The site on this target, an HTH domain-containing protein from Sulfolobaceae, poses a mixed chemical problem. Nonpolar side chains lie among charged ones and exposed backbone groups, so a binder must cover the oily surface while compensating the polar atoms it strips of water. The binder here is a nanobody, numbered sequentially along its chain. All structures and binding effects are computed, and none is measured.

Target sequence: MDMELTPRLQDIIEILKVKGEVNVQDLALQLKVSPKTAKGYVRELERLGYASMDESGNIKLALDNSNQIEKNS

Starting nanobody: QVQLVESGGGLVQPGGSLRLSCAASGITGGINVYGWYRQAPGKQRELVARSLGRGSTEYADSVKGRFTISRDNDKSTVYLQMNSLKPEDTAVYYCNIRNLNLDTVRISESWGQGTQVTVSS

Predicted complex (target, then binder):
Amino acid sequence: MDMELTPRLQDIIEILKVKGEVNVQDLALQLKVSPKTAKGYVRELERLGYASMDESGNIKLALDNSNQIEKNS
Amino acid sequence: QVQLVESGGGLVQPGGSLRLSCAASGITGGINVYGWYRQAPGKQRELVARSLGRGSTEYADSVKGRFTISRDNDKSTVYLQMNSLKPEDTAVYYCNIRNLNLDTVRISESWGQGTQVTVSS
Repeated sequence: MDMELTPRLQDIIEILKVKGEVNVQDLALQLKVSPKTAKGYVRELERLGYASMDESGNIKLALDNSNQIEKNS
Repeated sequence: QVQLVESGGGLVQPGGSLRLSCAASGITGGINVYGWYRQAPGKQRELVARSLGRGSTEYADSVKGRFTISRDNDKSTVYLQMNSLKPEDTAVYYCNIRNLNLDTVRISESWGQGTQVTVSS
């Protein structure tokens, strides 16, 4: 069964594909929303398992390559 | 199309262990979130364990410390090691994958047919 992300969440995925890493404050500026609203979008992507945000607000896609390191340890 | 085949279920005494495997085929690139769910008779399907990107894992409170999810990306296989099994763990266990395709930005979800785990004296 196919599922769709909301258009806003799709936009964030596209931004992360292009930039690799983006700070949540810069994301908020690009999306023309408040930092609180941008954080809410990122938290949803984190809940789905597709993105992560660190304590400094830097956001990356949750790429599968990180899982191989734990498996081989 | 993604296909999932679970194995490793069976009948085990309380306190015993089982290791479930889920072999996946048809997986393409993107970001994959793997999960084990279970459904006991008359109950709703519930999350047991989830393997997220960047090595993160999540567990239902009822299985923490007893169950471990792991994955082998080279073999497209996810595992659930179940230790200290209790009668309450009796259920059909289902493997699940949610794939984010990075080209289309769409999520696809696939389920296995399930494997029975019965914990009984």

Each round edits the nanobody and compares the variant with the reference, the best design so far.

## Round 1: S56R/R98K

The S56R/R98K variant shows improved predicted binding. In CDR2, S56 only grazes target E70, whereas the longer R56 hydrogen-bonds to the backbone of target E46. In CDR3, position 98 trades a backbone hydrogen bond to target Y50 for packing against target M3. Either edit could be responsible, and both enter the reference.

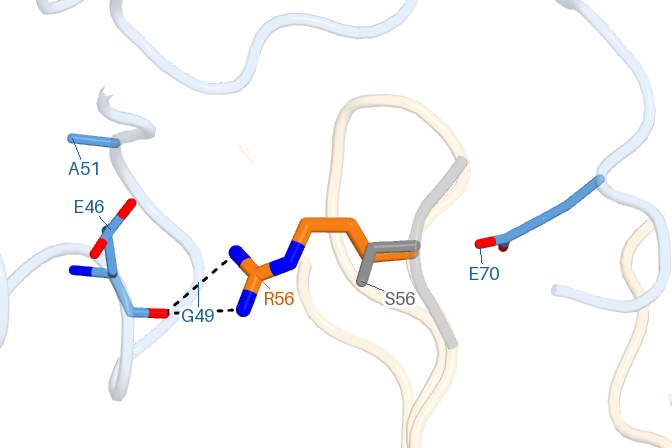
S56R near target E46, G49, A51 and E70, with the old side chain gray, the new one orange and target residues blue. Only one of the repeated predictions is pictured each time, with dashes for its possible hydrogen bonds; some don't hold up in repeat predictions, and the text doesn't count them.

## Round 2: Y59R/L100F/L102Q

In terms of predicted binding, Y59R/L100F/L102Q is a long step backward. In the reference, Y59 of CDR2 hardly meets the target, while in CDR3, L100 packs against target I13 and Y50 and the L102 backbone bonds to target K17. The variant cannot be placed reliably on the target, so the loss cannot be traced to one edit.

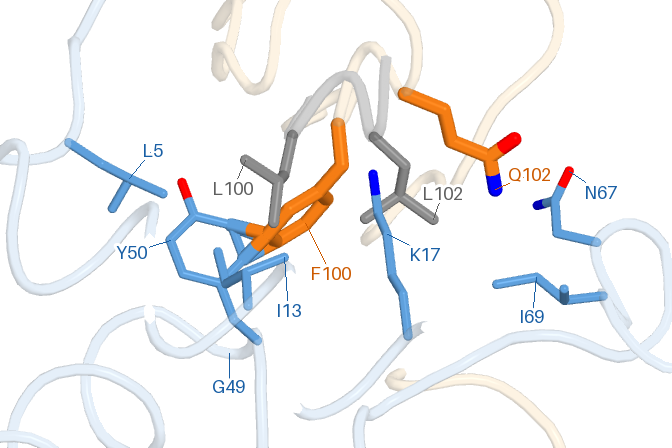
L100F and L102Q near target L5, I13, K17 and Y50.

## Round 3: L52T/S108A

The L52T/S108A variant's predicted affinity decreases. T52 in CDR2 packs against target G49, which leucine only brushes, and position 108 in CDR3 stays at the fringe of target M1 and D2. These contacts do not explain the decline. Elsewhere, however, R56 loses its bond to target E46 and binder T57 leaves target E70, suggesting a disturbed CDR2.

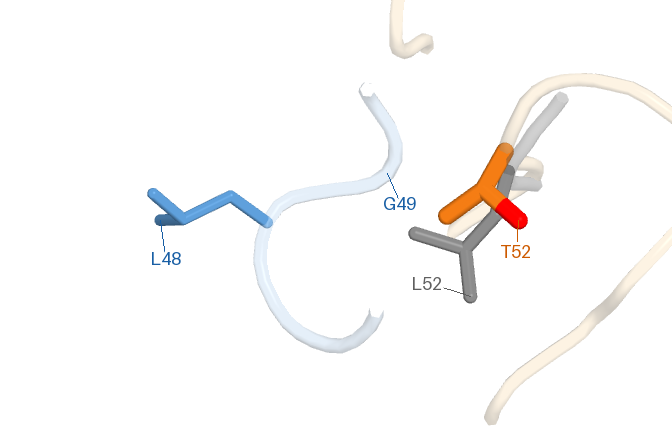
L52T beside target L48 and G49.

## Round 4: G55K/I107V

With G55K/I107V in place, the target is predicted to be engaged about as well as by the reference, which stays unchanged. In CDR2, G55 skims target E70, and K55 finds no lasting partner. In CDR3, V107 keeps isoleucine's backbone pairing with target M3 and its packing against target M3, L5 and Y50. A branched nonpolar side chain one carbon smaller apparently suffices.

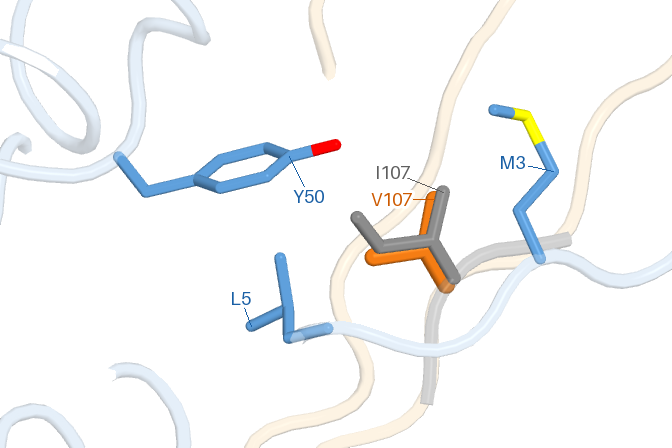
I107V against target M3, L5 and Y50.

## Round 5: I31L/V33I/L52H

The I31L/V33I/L52H variant shows sharply reduced predicted binding and has no dependable pose. In the reference's CDR1, I31 rests on target Y50, L61, A62 and L63, and V33 on target G49 and Y50, with L52 also near target G49. Even conservative edits alter branching and volume, which may matter in close packing, but the polar histidine could equally be at fault.

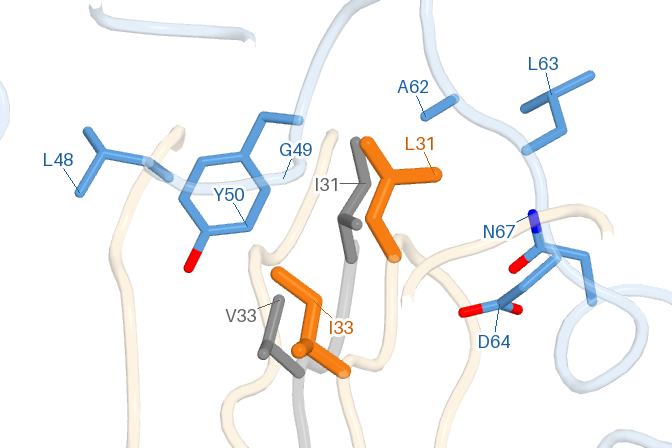
I31L and V33I near target G49, Y50, A62 and L63.

## Round 6: L100M

For predicted binding, L100M is a step backward. Methionine packs against the same target residues as leucine, I13 and Y50, but the backbone of binder V105 loses its bond to target Q10, and T57 leaves target E70. Being nonpolar seems insufficient here: branched leucine may seat CDR3 better than a flexible, straight chain.

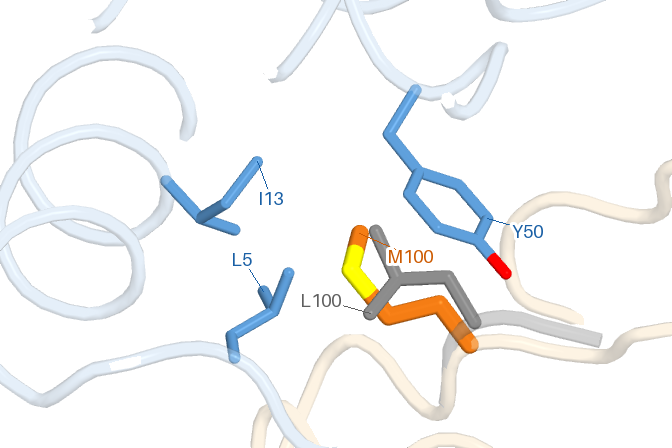
L100M beside target L5, I13 and Y50.

## Round 7: L52G/R54K/K98R

The L52G/R54K/K98R variant's computed affinity decreases. R54 in CDR2 hydrogen-bonds to target S52 and packs on target A62, though it lies near the like charge of target K60. K54 merely grazes target S52, while positions 52 and 98 keep their contacts. The pose shifts, and binder R50 loses its bond to the backbone of target R47 and sits near that residue's positive charge. Lost bonding and repulsion plausibly contribute, though no edit is isolated.

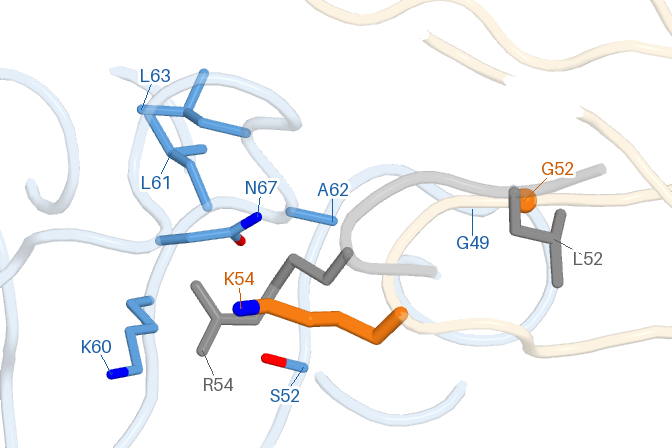
R54K and L52G near target G49, S52, K60 and A62.

## Round 8: G53I

With G53I in place, the target is predicted to be engaged far worse than by the reference. G53 in CDR2 lightly touches target G49, A62 and D64. Isoleucine packs on target A62, and the K98 backbone gains a bond to target Y50, but R56 and T57 lose their holds on target E46 and E70. The loop probably needs glycine's small size or backbone freedom more than added packing.

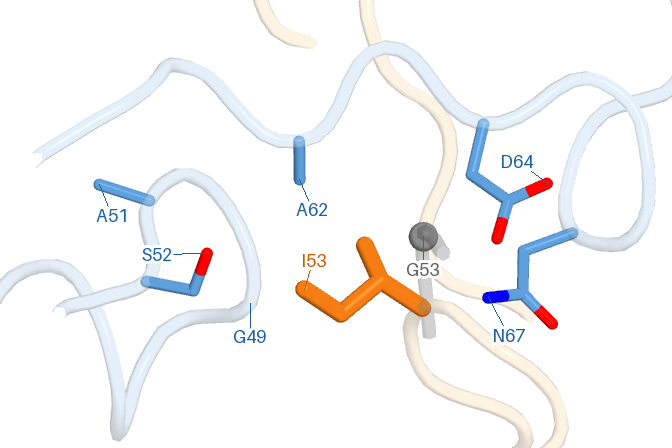
G53I among target G49, A62 and D64.

## Round 9: R54G

The R54G variant shows improved predicted binding and becomes the reference. Arginine's bond to target S52 and packing on target A62 disappear, as does its closeness to target K60. The G54 backbone instead bonds to the backbone of target A62 and to target D64. G53 also pairs with the backbone of target G49, and K98 regains its bond to target Y50. Removing the side chain seems to let CDR2 lie closer, and relief of charge repulsion may help.

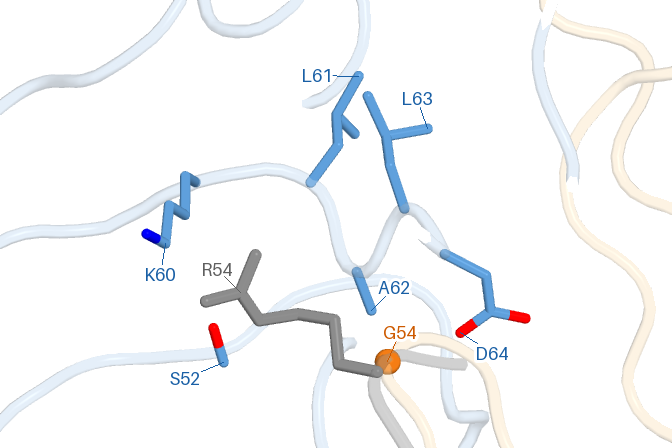
R54G near target S52, K60, A62 and D64.

## Round 10: R50Y/L102V/R106H

In terms of modelled binding, R50Y/L102V/R106H is a large step backward. Tyrosine at binder position 50 abandons arginine's bond to the backbone of target R47. In CDR3, H106 loses the salt bridges to target D2 and E4, as suits a shorter, mostly neutral side chain. V102 keeps the backbone bond to target K17, and binder D103 gains a salt bridge there, but G54 loses both its bonds. The missing arginines are the likeliest causes, although neither is tested alone.

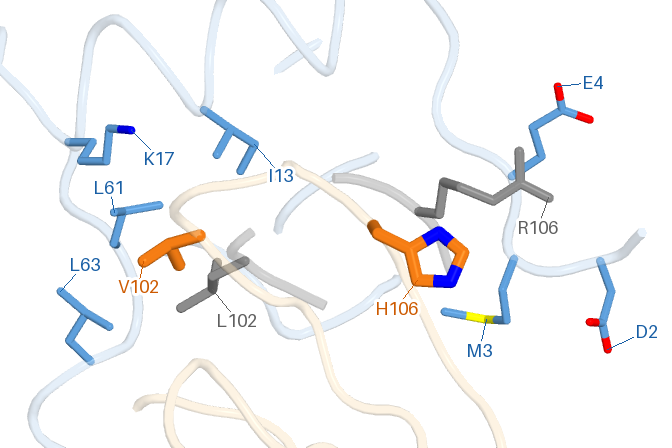
L102V and R106H near target D2, E4, K17 and L61.

## Round 11: G55Y/L100T

The G55Y/L100T variant's predicted affinity falls steeply, and its position on the target is uncertain. In the reference, the G55 backbone now bonds to target D64, and L100 covers target I13 and Y50. Tyrosine may crowd CDR2, or small, polar threonine may cover the nonpolar patch poorly; the two effects cannot be separated.

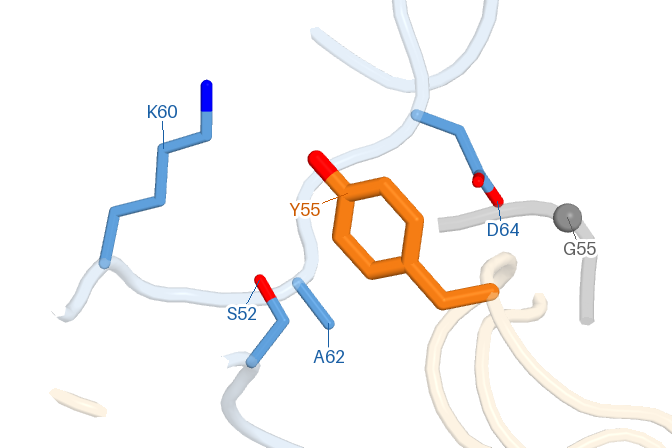
G55Y near target S52, K60, A62 and D64, with the variant laid onto the earlier design's pose.

## Round 12: T28I/N32P/N99W

With T28I/N32P/N99W in place, the target is predicted to be engaged better, and all three edits join the reference. Positions 28 and 32 in CDR1 make no persistent contact before or after, and position 99 in CDR3 only brushes target Y50. The gains lie elsewhere: R50 bonds to the backbone of target L48, framework N73 packs on target D64, and S108 bonds to target D2. The edits may shape the loops indirectly, for instance through proline's rigidity, but their own contacts do not explain the improvement.

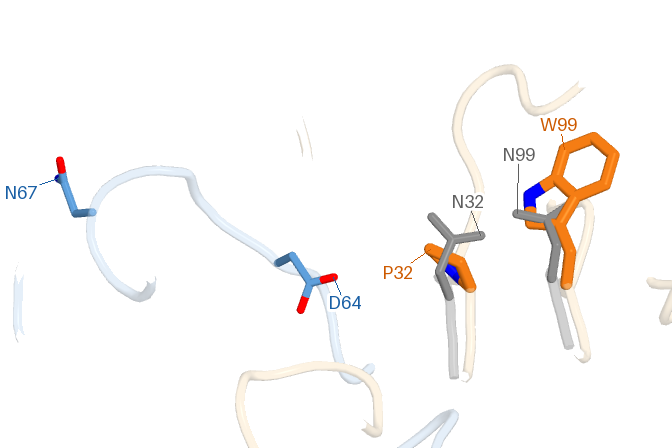
N99W and N32P, with target D64 and N67.

## Round 13: L100E

The L100E variant shows greatly reduced predicted binding, and no trustworthy pose emerges. Leucine's packing against target I13 and Y50 would pass to a carboxylate, which is costly to take out of water without a compensating charge. That penalty is a likely explanation.

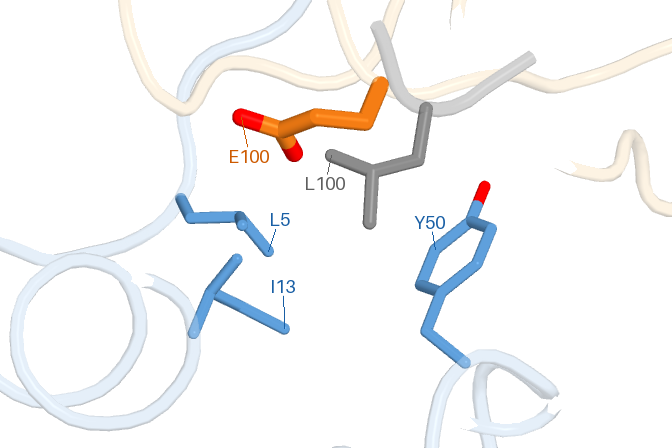
L100E near target L5, I13 and Y50, with the variant laid onto the earlier design's pose.

## Round 14: G54L/I107V

For predicted binding, G54L/I107V is a step down from the reference. V107 again preserves isoleucine's contacts. L54 keeps the bond to target D64 but replaces backbone pairing with target A62 by packing, and the bonds from G53 to target G49 and R50 to target L48 vanish. Since valine was tolerated in round 4, suspicion falls on leucine, which may hold CDR2 away from the target backbone.

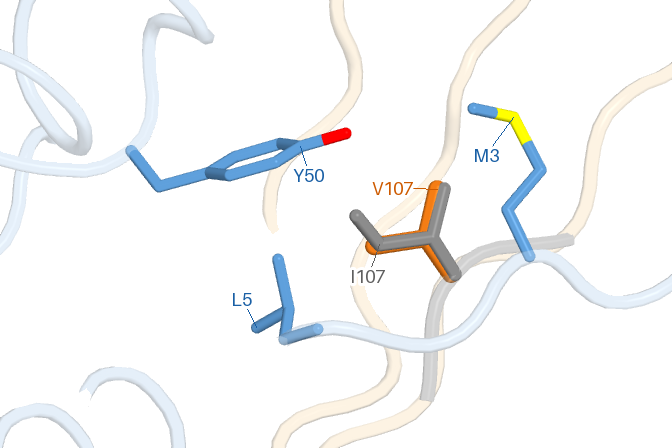
I107V beside target M3, L5 and Y50.

## Round 15: L100W

The L100W variant's predicted affinity decreases sharply, leaving no reliable pose. Tryptophan is largely nonpolar, but its rigid double ring probably exceeds the space leucine occupies against target I13 and Y50. Together with the methionine and glutamate results, this suggests a requirement for both shape and nonpolar character.

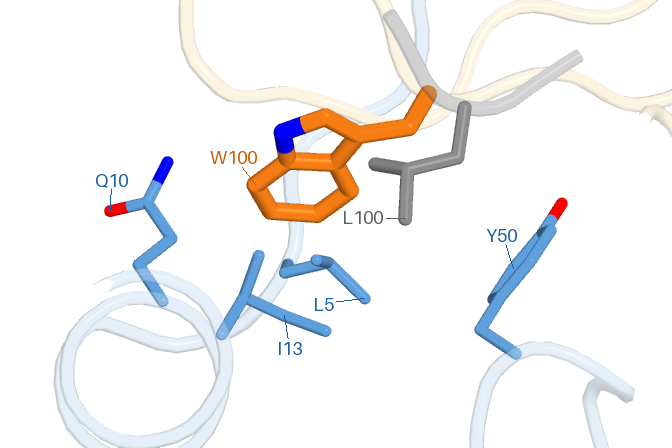
L100W near target L5, Q10, I13 and Y50, with the variant laid onto the earlier design's pose.

## Round 16: G53Y/I107A

With G53Y/I107A in place, modelled engagement of the target is much worse. Y53 packs on target A62, L63 and D64 but gives up glycine's backbone pairing with target G49. A107 retains its contacts with target M3 yet no longer reaches target L5 or Y50. The pose shifts, and V33 also leaves target Y50. Excess bulk at 53 and too little at 107 may both contribute.

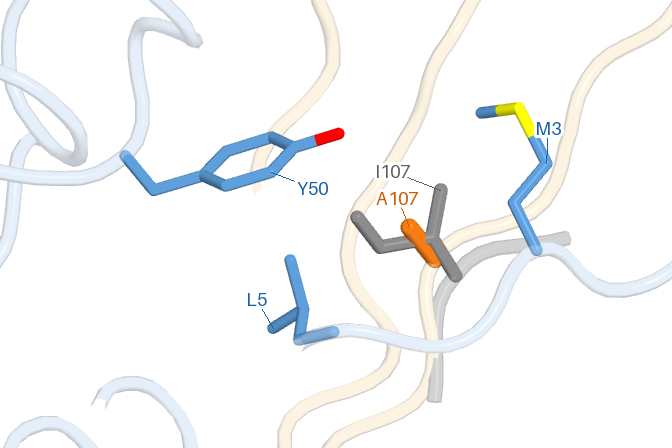
I107A near target M3, L5 and Y50.

## Round 17: I31M/G54Y/W99L

The I31M/G54Y/W99L variant shows much weaker predicted binding. M31 stays on target Y50 and L61 while exchanging target L63 for A62, and position 99 remains peripheral. Y54 packs on target S52 and A62 and bonds to the backbone of target L61, but both of glycine's backbone bonds go, as does the pairing of G53 with target G49. This resembles round 14, although the other edits may share responsibility.

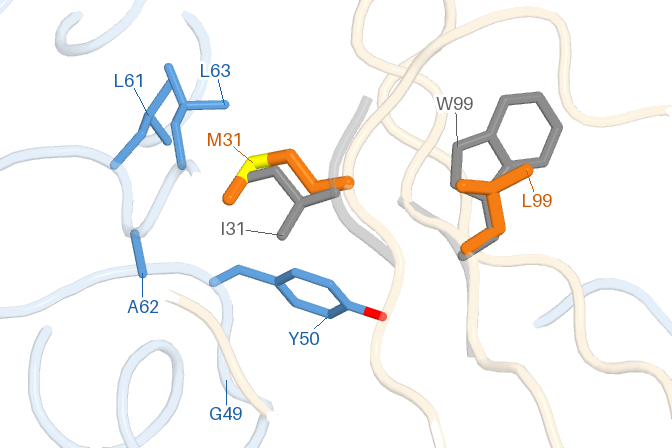
I31M and W99L near target Y50, L61, A62 and L63.

## What the target wants

The best design is the round 12 variant, carrying T28I/N32P/R54G/S56R/R98K/N99W. It is predicted to bind far better than the starting nanobody, with a confidently modelled interface.

Final nanobody: QVQLVESGGGLVQPGGSLRLSCAASGIIGGIPVYGWYRQAPGKQRELVARSLGGGRTEYADSVKGRFTISRDNDKSTVYLQMNSLKPEDTAVYYCNIKWLNLDTVRISESWGQGTQVTVSS

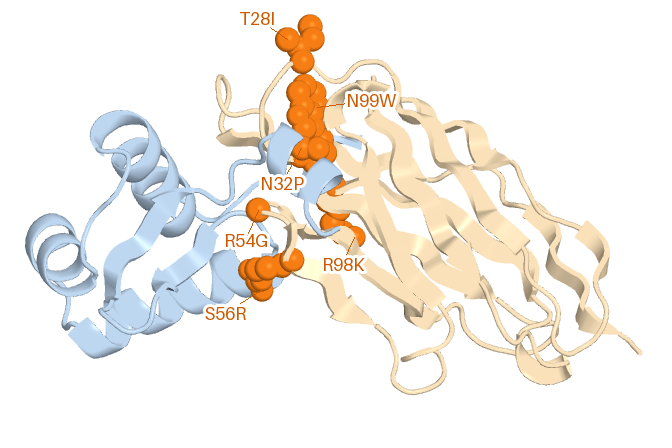
The final complex, with the target pale blue, the binder pale orange and side chains that differ from the start as orange spheres.

The predictions favor closely fitted aliphatic side chains around target Y50, supplied by binder I31, V33, L100 and I107. Position 100 prefers leucine to every alternative tried, while 107 appears to accept valine. In CDR2 they favor glycine at 53 and 54, where the binder backbone pairs with target G49 and A62.

Polar contacts surround this core. The favored design uses R50 and R56 to reach the backbone of target E46 through L48, R106 to pair with target E4, and framework R71 and N73 to hold target D64. Its CDR3 backbone bonds to target M1, M3, Q10 and K17. The predictions argue against charge or large rings at 100, bulk at 53 or 54 and, less certainly, giving up the arginines at 50 and 106.